# Shaping a nanobody against an Hpt domain-containing protein

The target, an Hpt domain-containing protein from Paracoccaceae: MTARICDQMQLDALLSLGGRALSDQFVADLARCETHFIEALGVASTDKRQGLELARRALHELRGIALTVGATSLSRQCAKAEALCDLGHLQDVVEARAEILATCDALTKLIRDYPEGTSL

The starting nanobody (VHH): QVQLQESGGGLVQAGGSLRLSCAASGSDDDFLVWGWYRQAPGKEREFVAGIFGGRFTLYADSVKGRFTISRDNAKNTVYLQMNSLKPEDTAVYYCAVGDAGHIGKLLILTPEYAYWGQGTQVTVSS

Folding the sequences together gives this model.
């Protein structure tokens, strides 16, 4: 059941109207935000304050995409990690990385494989 | 509570342009979803254009290539630039806003999930 990845009714409504162009935009933006999050944690290894601020921004944007497509698990993971960034809890953000990336990858695959985006 | 103020409607000849504005007050949520809808006399209200996630845009097929939706975050205002207007575009245009978790319901016109403006009349003469 895909309810843990996203709200299927919400995704259906968006992609039925927006088609392949919209699904490609979501996939591209998810990948960009994921890359920015990974890079931010790299920055945090030498500049904690700057790295956490960059991570918070990437997580905020990722949360916005997740809310838009009805990806409740990803949105909650991002919100929690955002709060940890605000608290300065770098190690906790680093420990959350694997789950966030796995959920983001699962969402990306689901959107990429959406029926209107898979055939001509 | 979110309040919406539309402006920019009016009378224009076919082929002309208008720019509608919708200013919001009472919310500073980064995750708001904005939409323009229209209702011609005797017709049901229909989706025209939407903007969400700060950069994602959607258009009804009837307006693609002629209308452009945009947002000015500093002014909490959304615009609808309407070019190459046709008599068929004559309608009352409504601005609507809701949170991202309800975008699917907003797109299928479930009005209890959004805040709506009062509407602005657009009339395109032949």
């Amino acid at each position: 059941m895909t309810a843990r990845i996203c709200d299927q009714m919400q995704l259906d409504a968006l992609l039925s109207l927006g088609g392949r162009a919209l699904s490609d935009q979501f996939v591209a933006d998810l990948a960009r935000c994921e890359t920015h999050f990974i890079e931010a944690l790299g920055v945090a290894s030498t500049d904690k304050r700057q790295g956490l601020e960059l991570a918070r921004r990437a997580l905020h944007e990722l949360r916005g995409i997740a809310l838009t497509v009805g990806a409740t698990s990803l949105s909650r993971q991002c919100a929690k990690a955002e709060a940890l960034c605000d608290l300065g809890h770098l190690q906790d953000v680093v420990e959350a990385r694997a789950e966030i990336l796995a959920t983001c990858d699962a969402l990306t695959k689901l959107i990429r494989d959406y029926p209107e985006g898979t055939s001509l | 509570q979110v309040q919406l103020q539309e402006s920019g409607g009016g009378l224009v000849q076919a082929g002309g342009s208008l720019r509608l504005s919708c200013a919001a007050s009472g919310s500073d949520d980064d995750f708001l979803v904005w939409g323009w809808y229209r209702q011609a006399p005797g017709k049901e209200r229909e989706f025209v254009a939407g903007i969400f996630g700060g950069r994602f845009t959607l258009y009804a097929d009837s307006v693609k290539g002629r209308f452009t939706i945009s947002r000015d975050n500093a002014k909490n205002t959304v615009y609808l630039q309407m070019n190459s207007l046709k008599p068929e575009d004559t309608a009352v245009y409504y601005c609507a806003v809701g949170d991202a978790g309800h975008i699917g319901k907003l797109l299928i016109l479930t009005p209890e999930y959004a805040y709506w403006g009062q509407g602005t009349q657009v009339t395109v003469s032949s």

The site lies on the target's helices. It combines a hydrophobic patch (L14, L17, L22 and F26), charged residues (D29, R32 and E61), and a stretch from H60 to T68 where G64 leaves room for a side chain from outside. All three of the binder's CDR loops reach it. Numbering is sequential along each chain and follows no antibody scheme.

All structures and outcomes here are computed predictions, not measurements. Each candidate is made from the best design so far, the incumbent, and compared with it.

## Candidate 1

What does G104→Y do in CDR3, where the binder's glycine only grazes target Q10 and A13?

It scores far below the incumbent and is dropped. The binder can no longer be placed reliably on the target. A bulky ring may not fit this close to the helix.

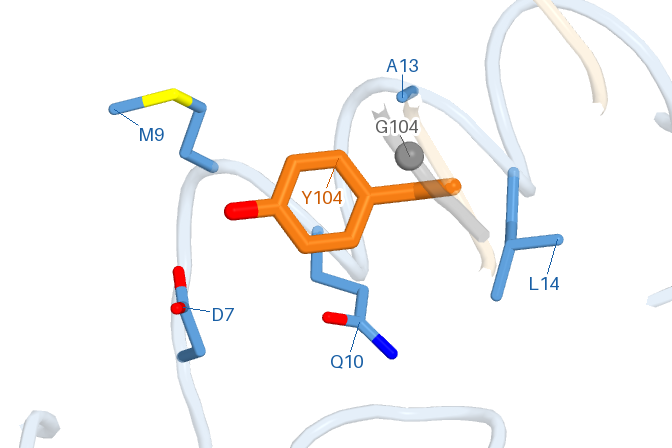
G104→Y overlaid on the earlier pose near target Q10, A13 and L14, with the old side chain gray, the new one orange and target residues blue. In every panel, a dashed line is a polar contact in that particular model; the text counts only contacts that most of the models share.

## Candidate 2

Binder D30, in CDR1, hydrogen-bonds to target H60. How does the charge reversal D30→K fare?

It is predicted to be strongly deleterious, so D30 stays. No dependable pose emerges, but lysine is longer and cannot accept a hydrogen bond as aspartate does, which probably costs the link to the histidine.

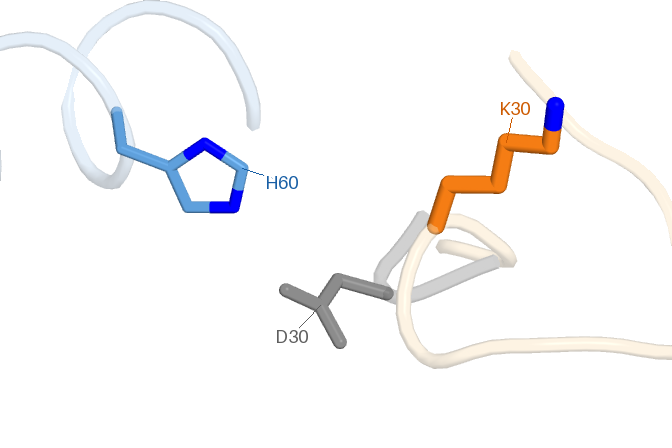
D30→K beside target H60.

## Candidate 3

What follows from H102→E, at a CDR3 position that just brushes target Q10?

The change is predicted to be neutral and is not kept. Glutamate makes the same glancing contact, suggesting that this side chain contributes little to the interface.

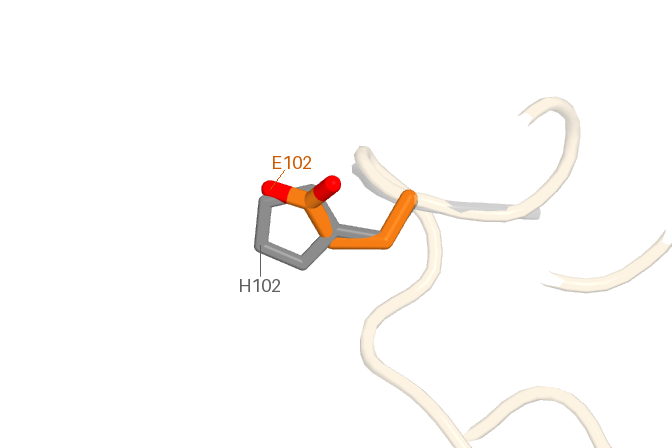
H102→E, with no target residue near enough to be drawn.

## Candidate 4

Binder D30 bonds to target H60, while A100 in CDR3 rests on target L67 and forms a backbone hydrogen bond with target Q10. What happens with D30→Y and A100→H?

The pair scores far below the incumbent and is discarded. Its placement is uncertain. Losing the carboxylate, putting a polar ring beside leucine, or both could be responsible.

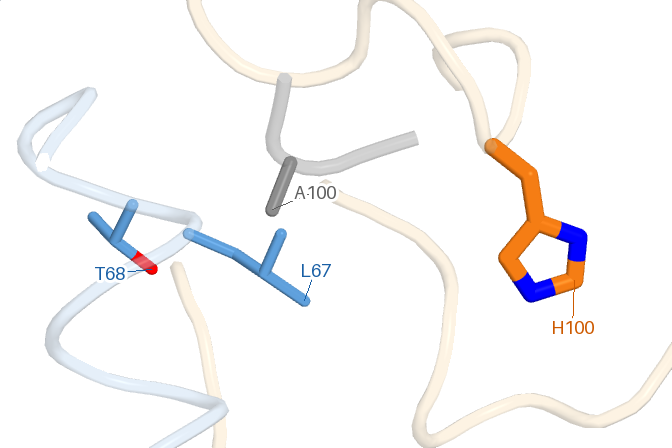
A100→H overlaid on the earlier pose, near target L67 and T68.

## Candidate 5

In CDR1, F31 lies across target H60, R63, G64 and L67; in CDR2, L58 touches target L17. What is the effect of F31→S with L58→I?

Together they are predicted to be strongly deleterious, and the incumbent stands. There is no reliable pose to inspect. Losing the broad ring seems the likelier cause, since isoleucine remains hydrophobic, but neither change is tested alone.

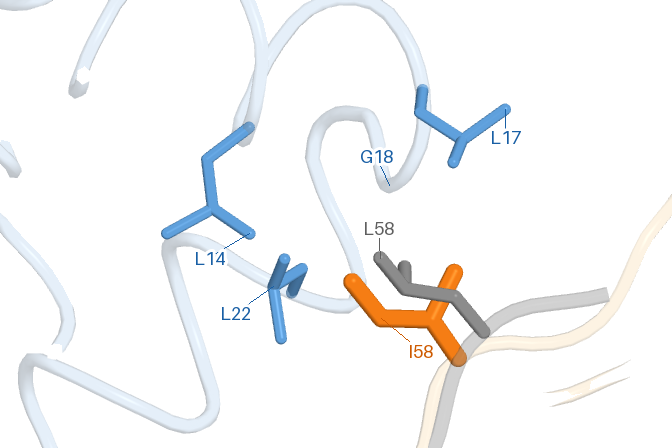
L58→I near target L14, L17, G18 and L22.

## Candidate 6

How does L58→Q do on its own, replacing the binder leucine that meets target L17?

This candidate scores far below the incumbent and is set aside. Its position on the target is unresolved. A polar amide is probably a poor partner for a leucine-rich patch that offers few hydrogen bonds.

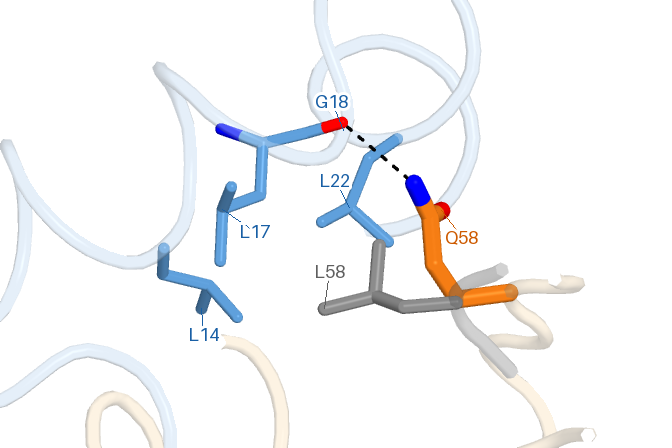
L58→Q near target L14, L17, G18 and L22.

## Candidate 7

F52 in CDR2 contacts target L14, L22, F26 and T68, and L107 in CDR3 contacts target L14 and L17. What comes of F52→L with L107→S?

The result is predicted to be neutral, and neither change is adopted. Binder L52 retains only target T68, while binder S107 skims target A13. The contacts do not explain why so much lost packing costs so little.

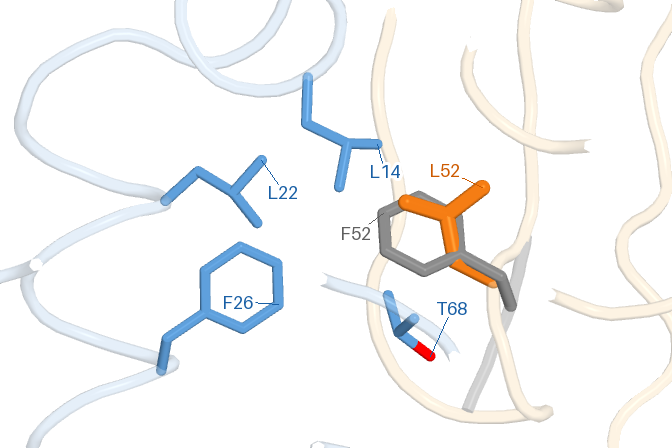
F52→L among target L14, L22, F26 and T68.

## Candidate 8

R55 in CDR2 forms salt bridges with target D29 and E61, but also sits near the positive target R32. What does R55→Y do to that balance?

It scores below the incumbent, so arginine stays. Tyrosine leans on target E61 and I65, and binder F52 loses target F26. The salt bridges appear to be worth more than the new packing and any relief from repulsion.

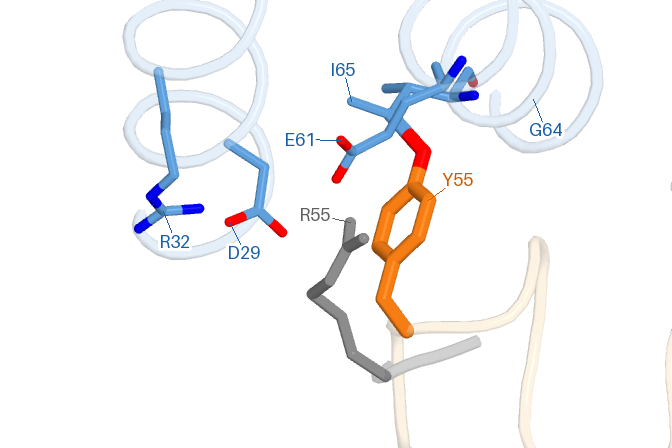
R55→Y with target D29, R32, E61 and I65.

## Candidate 9

What if F31→M and F52→I replace the binder rings that cover, respectively, the surroundings of target G64 and target L14, L22, F26 and T68?

The combination is predicted to be strongly deleterious and is dropped. It yields no trustworthy pose. Both replacements are hydrophobic, so shape or size probably matters at one position at least.

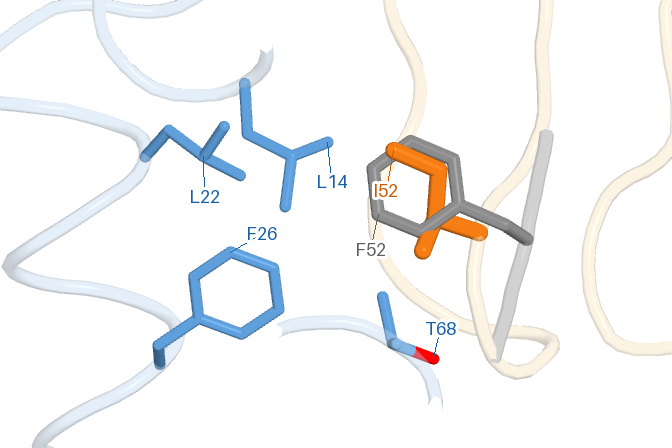
F52→I among target L14, L22, F26 and T68.

## Candidate 10

Binder F52 touches the target's hydrophobic patch and T68, and binder R55 pairs with target D29 and E61. How do F52→Y and R55→T fare together?

They score below the incumbent and are not retained. The binding geometry is uncertain. Threonine cannot form salt bridges, which may explain the decline, though the added hydroxyl at position 52 could contribute.

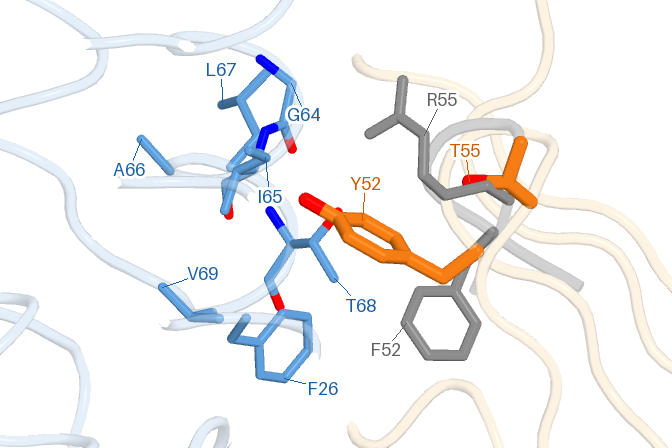
F52→Y and R55→T overlaid on the earlier pose, near target F26, G64, I65 and T68.

## Candidate 11

F56 in CDR2 sits against target Q25, F26, D29 and I65. What does adding a hydroxyl through F56→Y do?

The change is predicted to be beneficial, and this candidate becomes the incumbent. Tyrosine hydrogen-bonds to target D29 and contacts target L22, Q25 and F26. Nearby, binder L58 gains target L14, while binder F52 loses target F26 and T68. The gain plausibly comes from keeping an aromatic ring while giving the aspartate a hydrogen-bond donor.

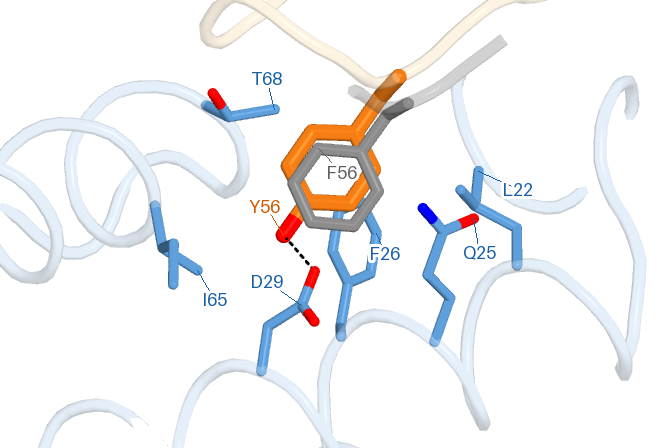
F56→Y with target L22, Q25, F26, D29 and I65.

## Candidate 12

G53 in CDR2 has only marginal contact with target T68, as does G104 in CDR3 with target Q10 and A13. What happens with G53→L and G104→P?

The pair scores above the incumbent, and both changes carry forward. Leucine reaches target G64 and I65, and proline rests on target Q10. Binder F52 regains target T68, although binder I103 loses target Q10 and L14. Leucine may fill spare room while compact proline stiffens the loop, but their contributions cannot be separated.

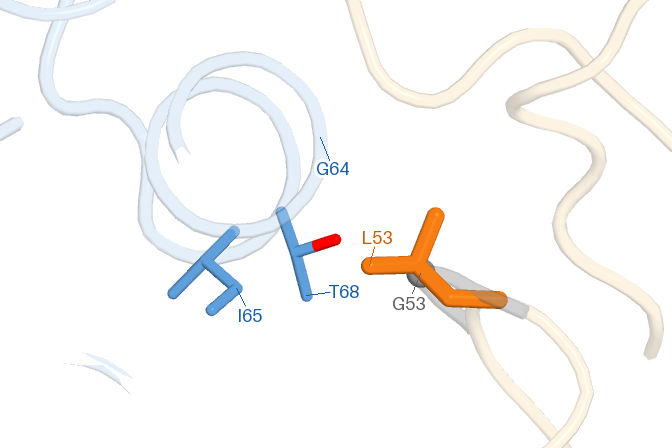
G53→L beside target G64, I65 and T68.

## Candidate 13

Binder F31 covers target H60, R63, G64 and L67, while Y59 in CDR2 hardly reaches target L17. How does F31→W with Y59→I compare?

It is predicted to be deleterious, leaving the incumbent in place. Tryptophan keeps the same partners, and isoleucine has no consistent contact. Binder F52 gains target F26, but binder D30 loses its bond to target H60 and binder A100 loses target L67. The larger ring may displace its neighbours, though an effect of position 59 remains possible.

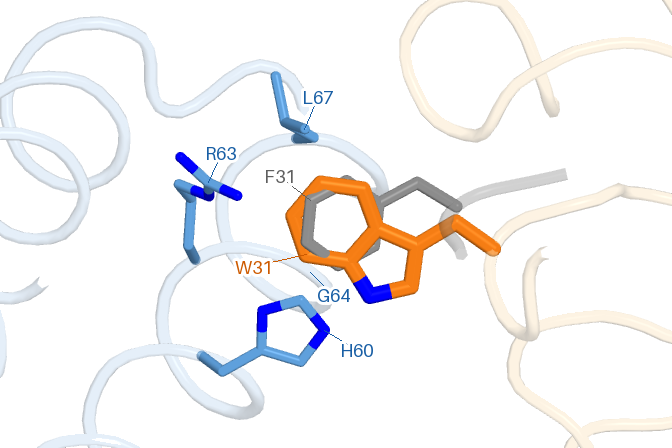
F31→W against target H60, R63, G64 and L67.

## Candidate 14

Binder F52 now touches target L14 and T68, and binder R55 still bridges target D29 and E61. What do the amides of F52→N and R55→Q bring?

This candidate scores far below the incumbent and is discarded. With no convincing pose, the likely explanation rests on chemistry: hydrophobic surface and a complementary charge disappear together.

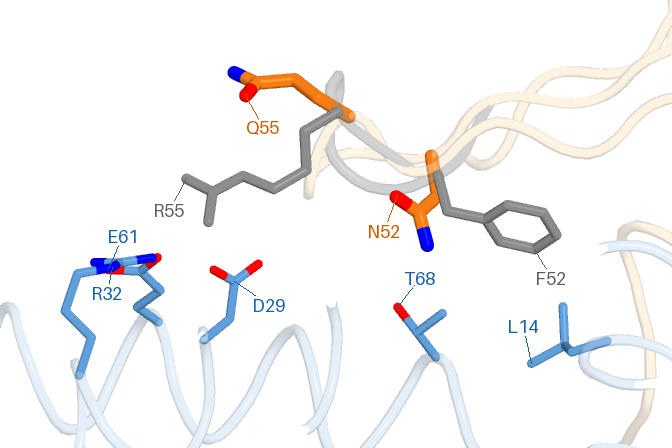
F52→N and R55→Q overlaid on the earlier pose, with target L14, D29, R32, E61 and T68.

## Candidate 15

What about F52→Y and L53→H, where the binder's phenylalanine meets target L14 and T68 and its leucine meets target G64 and I65?

These changes are predicted to be strongly deleterious, and neither is kept. The binder's placement becomes unreliable. Adjacent rings bearing polar groups may be hard to bury against this largely nonpolar surface.

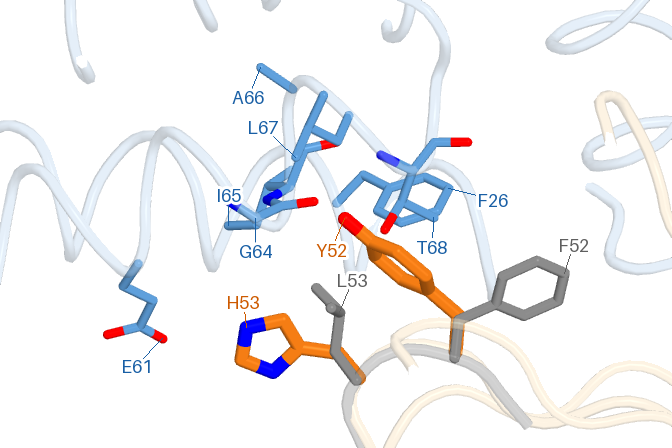
F52→Y and L53→H overlaid on the earlier pose, near target F26, E61, G64, I65 and T68.

## Candidate 16

Binder F31 and A100 both touch target L67, with the ring also covering target H60, R63 and G64. What results from F31→N and A100→Y?

The pair scores far below the incumbent and is dropped. Tyrosine keeps target L67, but asparagine makes no lasting contact, and binder D30 loses its bond to target H60. This suggests that CDR1 loses its hold, although the tyrosine may share the blame.

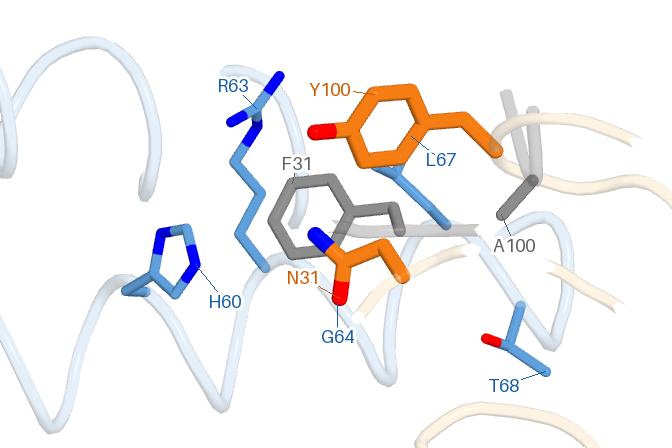
F31→N and A100→Y with target H60, R63, G64, L67 and T68.

## Candidate 17

In the incumbent, binder L58 contacts target L14, L17 and L22, and binder A100 contacts target L67. How do L58→I and A100→L fare?

They are predicted to be beneficial together, giving a new incumbent. Isoleucine keeps only target L17, while the new leucine spans target L67 and T68. Extra packing at position 100 is a plausible source of the gain, but it is not isolated. The result also hints that F31→S is the main problem in candidate 5, which shares L58→I.

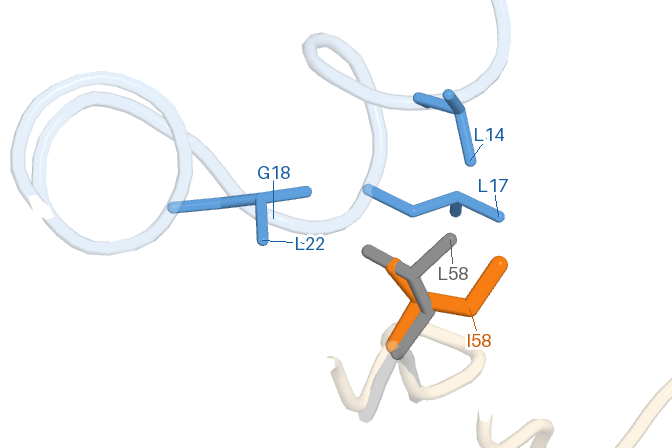
L58→I near target L14, L17, G18 and L22.

## Candidate 18

What happens when F52→S replaces the binder ring on target L14 and T68, and R55→Y replaces the partner of target D29 and E61?

The candidate scores far below the incumbent and is not adopted. Serine touches and hydrogen-bonds to target T68, but tyrosine finds no stable contact, and binder L100 loses target T68. The new bond apparently cannot repay the lost packing and salt bridges.

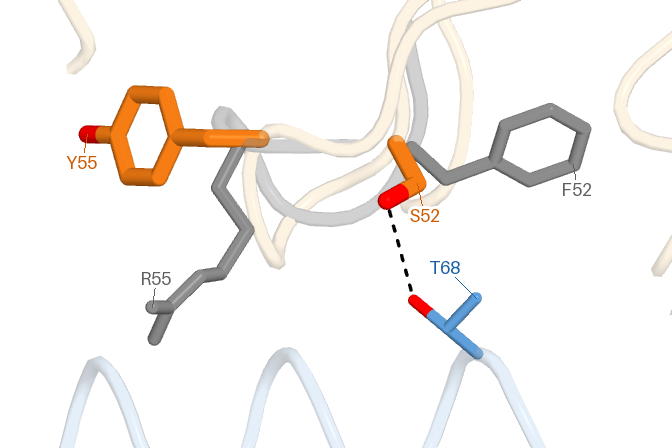
F52→S and R55→Y with target T68, the old binder overlaid on the new pose.

## The resulting design

Candidate 17 is the best overall and scores far above the starting nanobody. It carries G53→L, F56→Y, L58→I, A100→L and G104→P.

Its sequence: QVQLQESGGGLVQAGGSLRLSCAASGSDDDFLVWGWYRQAPGKEREFVAGIFLGRYTIYADSVKGRFTISRDNAKNTVYLQMNSLKPEDTAVYYCAVGDLGHIPKLLILTPEYAYWGQGTQVTVSS

Its interface is confidently predicted. Beyond the changed positions, binder L106 contacts target A13 and L14, and binder L109 contacts target A13. From the nanobody framework, F47 rests on target L17 and K64 hydrogen-bonds to that leucine's backbone.

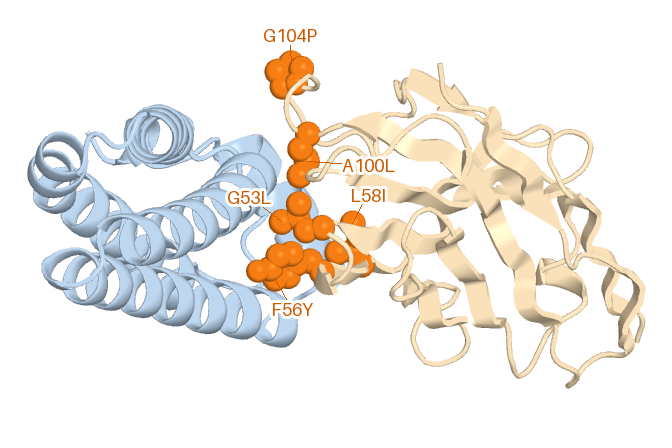
The final complex, with the target pale blue, the binder pale orange and side chains that differ from the start as orange spheres.

## What this target wants from a binder

The predictions favor hydrophobic packing along the helices, supported by well-placed polar groups. In CDR1, that means aspartate at binder position 30 to bond with target H60, and phenylalanine at 31 to lie over target G64. In CDR2, it means arginine at 55 for target D29 and E61, and tyrosine at 56 to combine packing with a hydrogen bond to target D29.

Nonpolar side chains are favored around these anchors: phenylalanine at binder position 52 (leucine is tolerated in one pairing), leucine at 53 and 100, isoleucine or leucine at 58, and proline at 104. Support for these choices comes mostly from paired changes.

The predictions argue against lysine at binder position 30, glutamine at 58, tyrosine at 104 and removing the charge at 55. Every candidate that replaces binder F31 or puts a polar group at 52 also scores below its incumbent, though always with a second change present.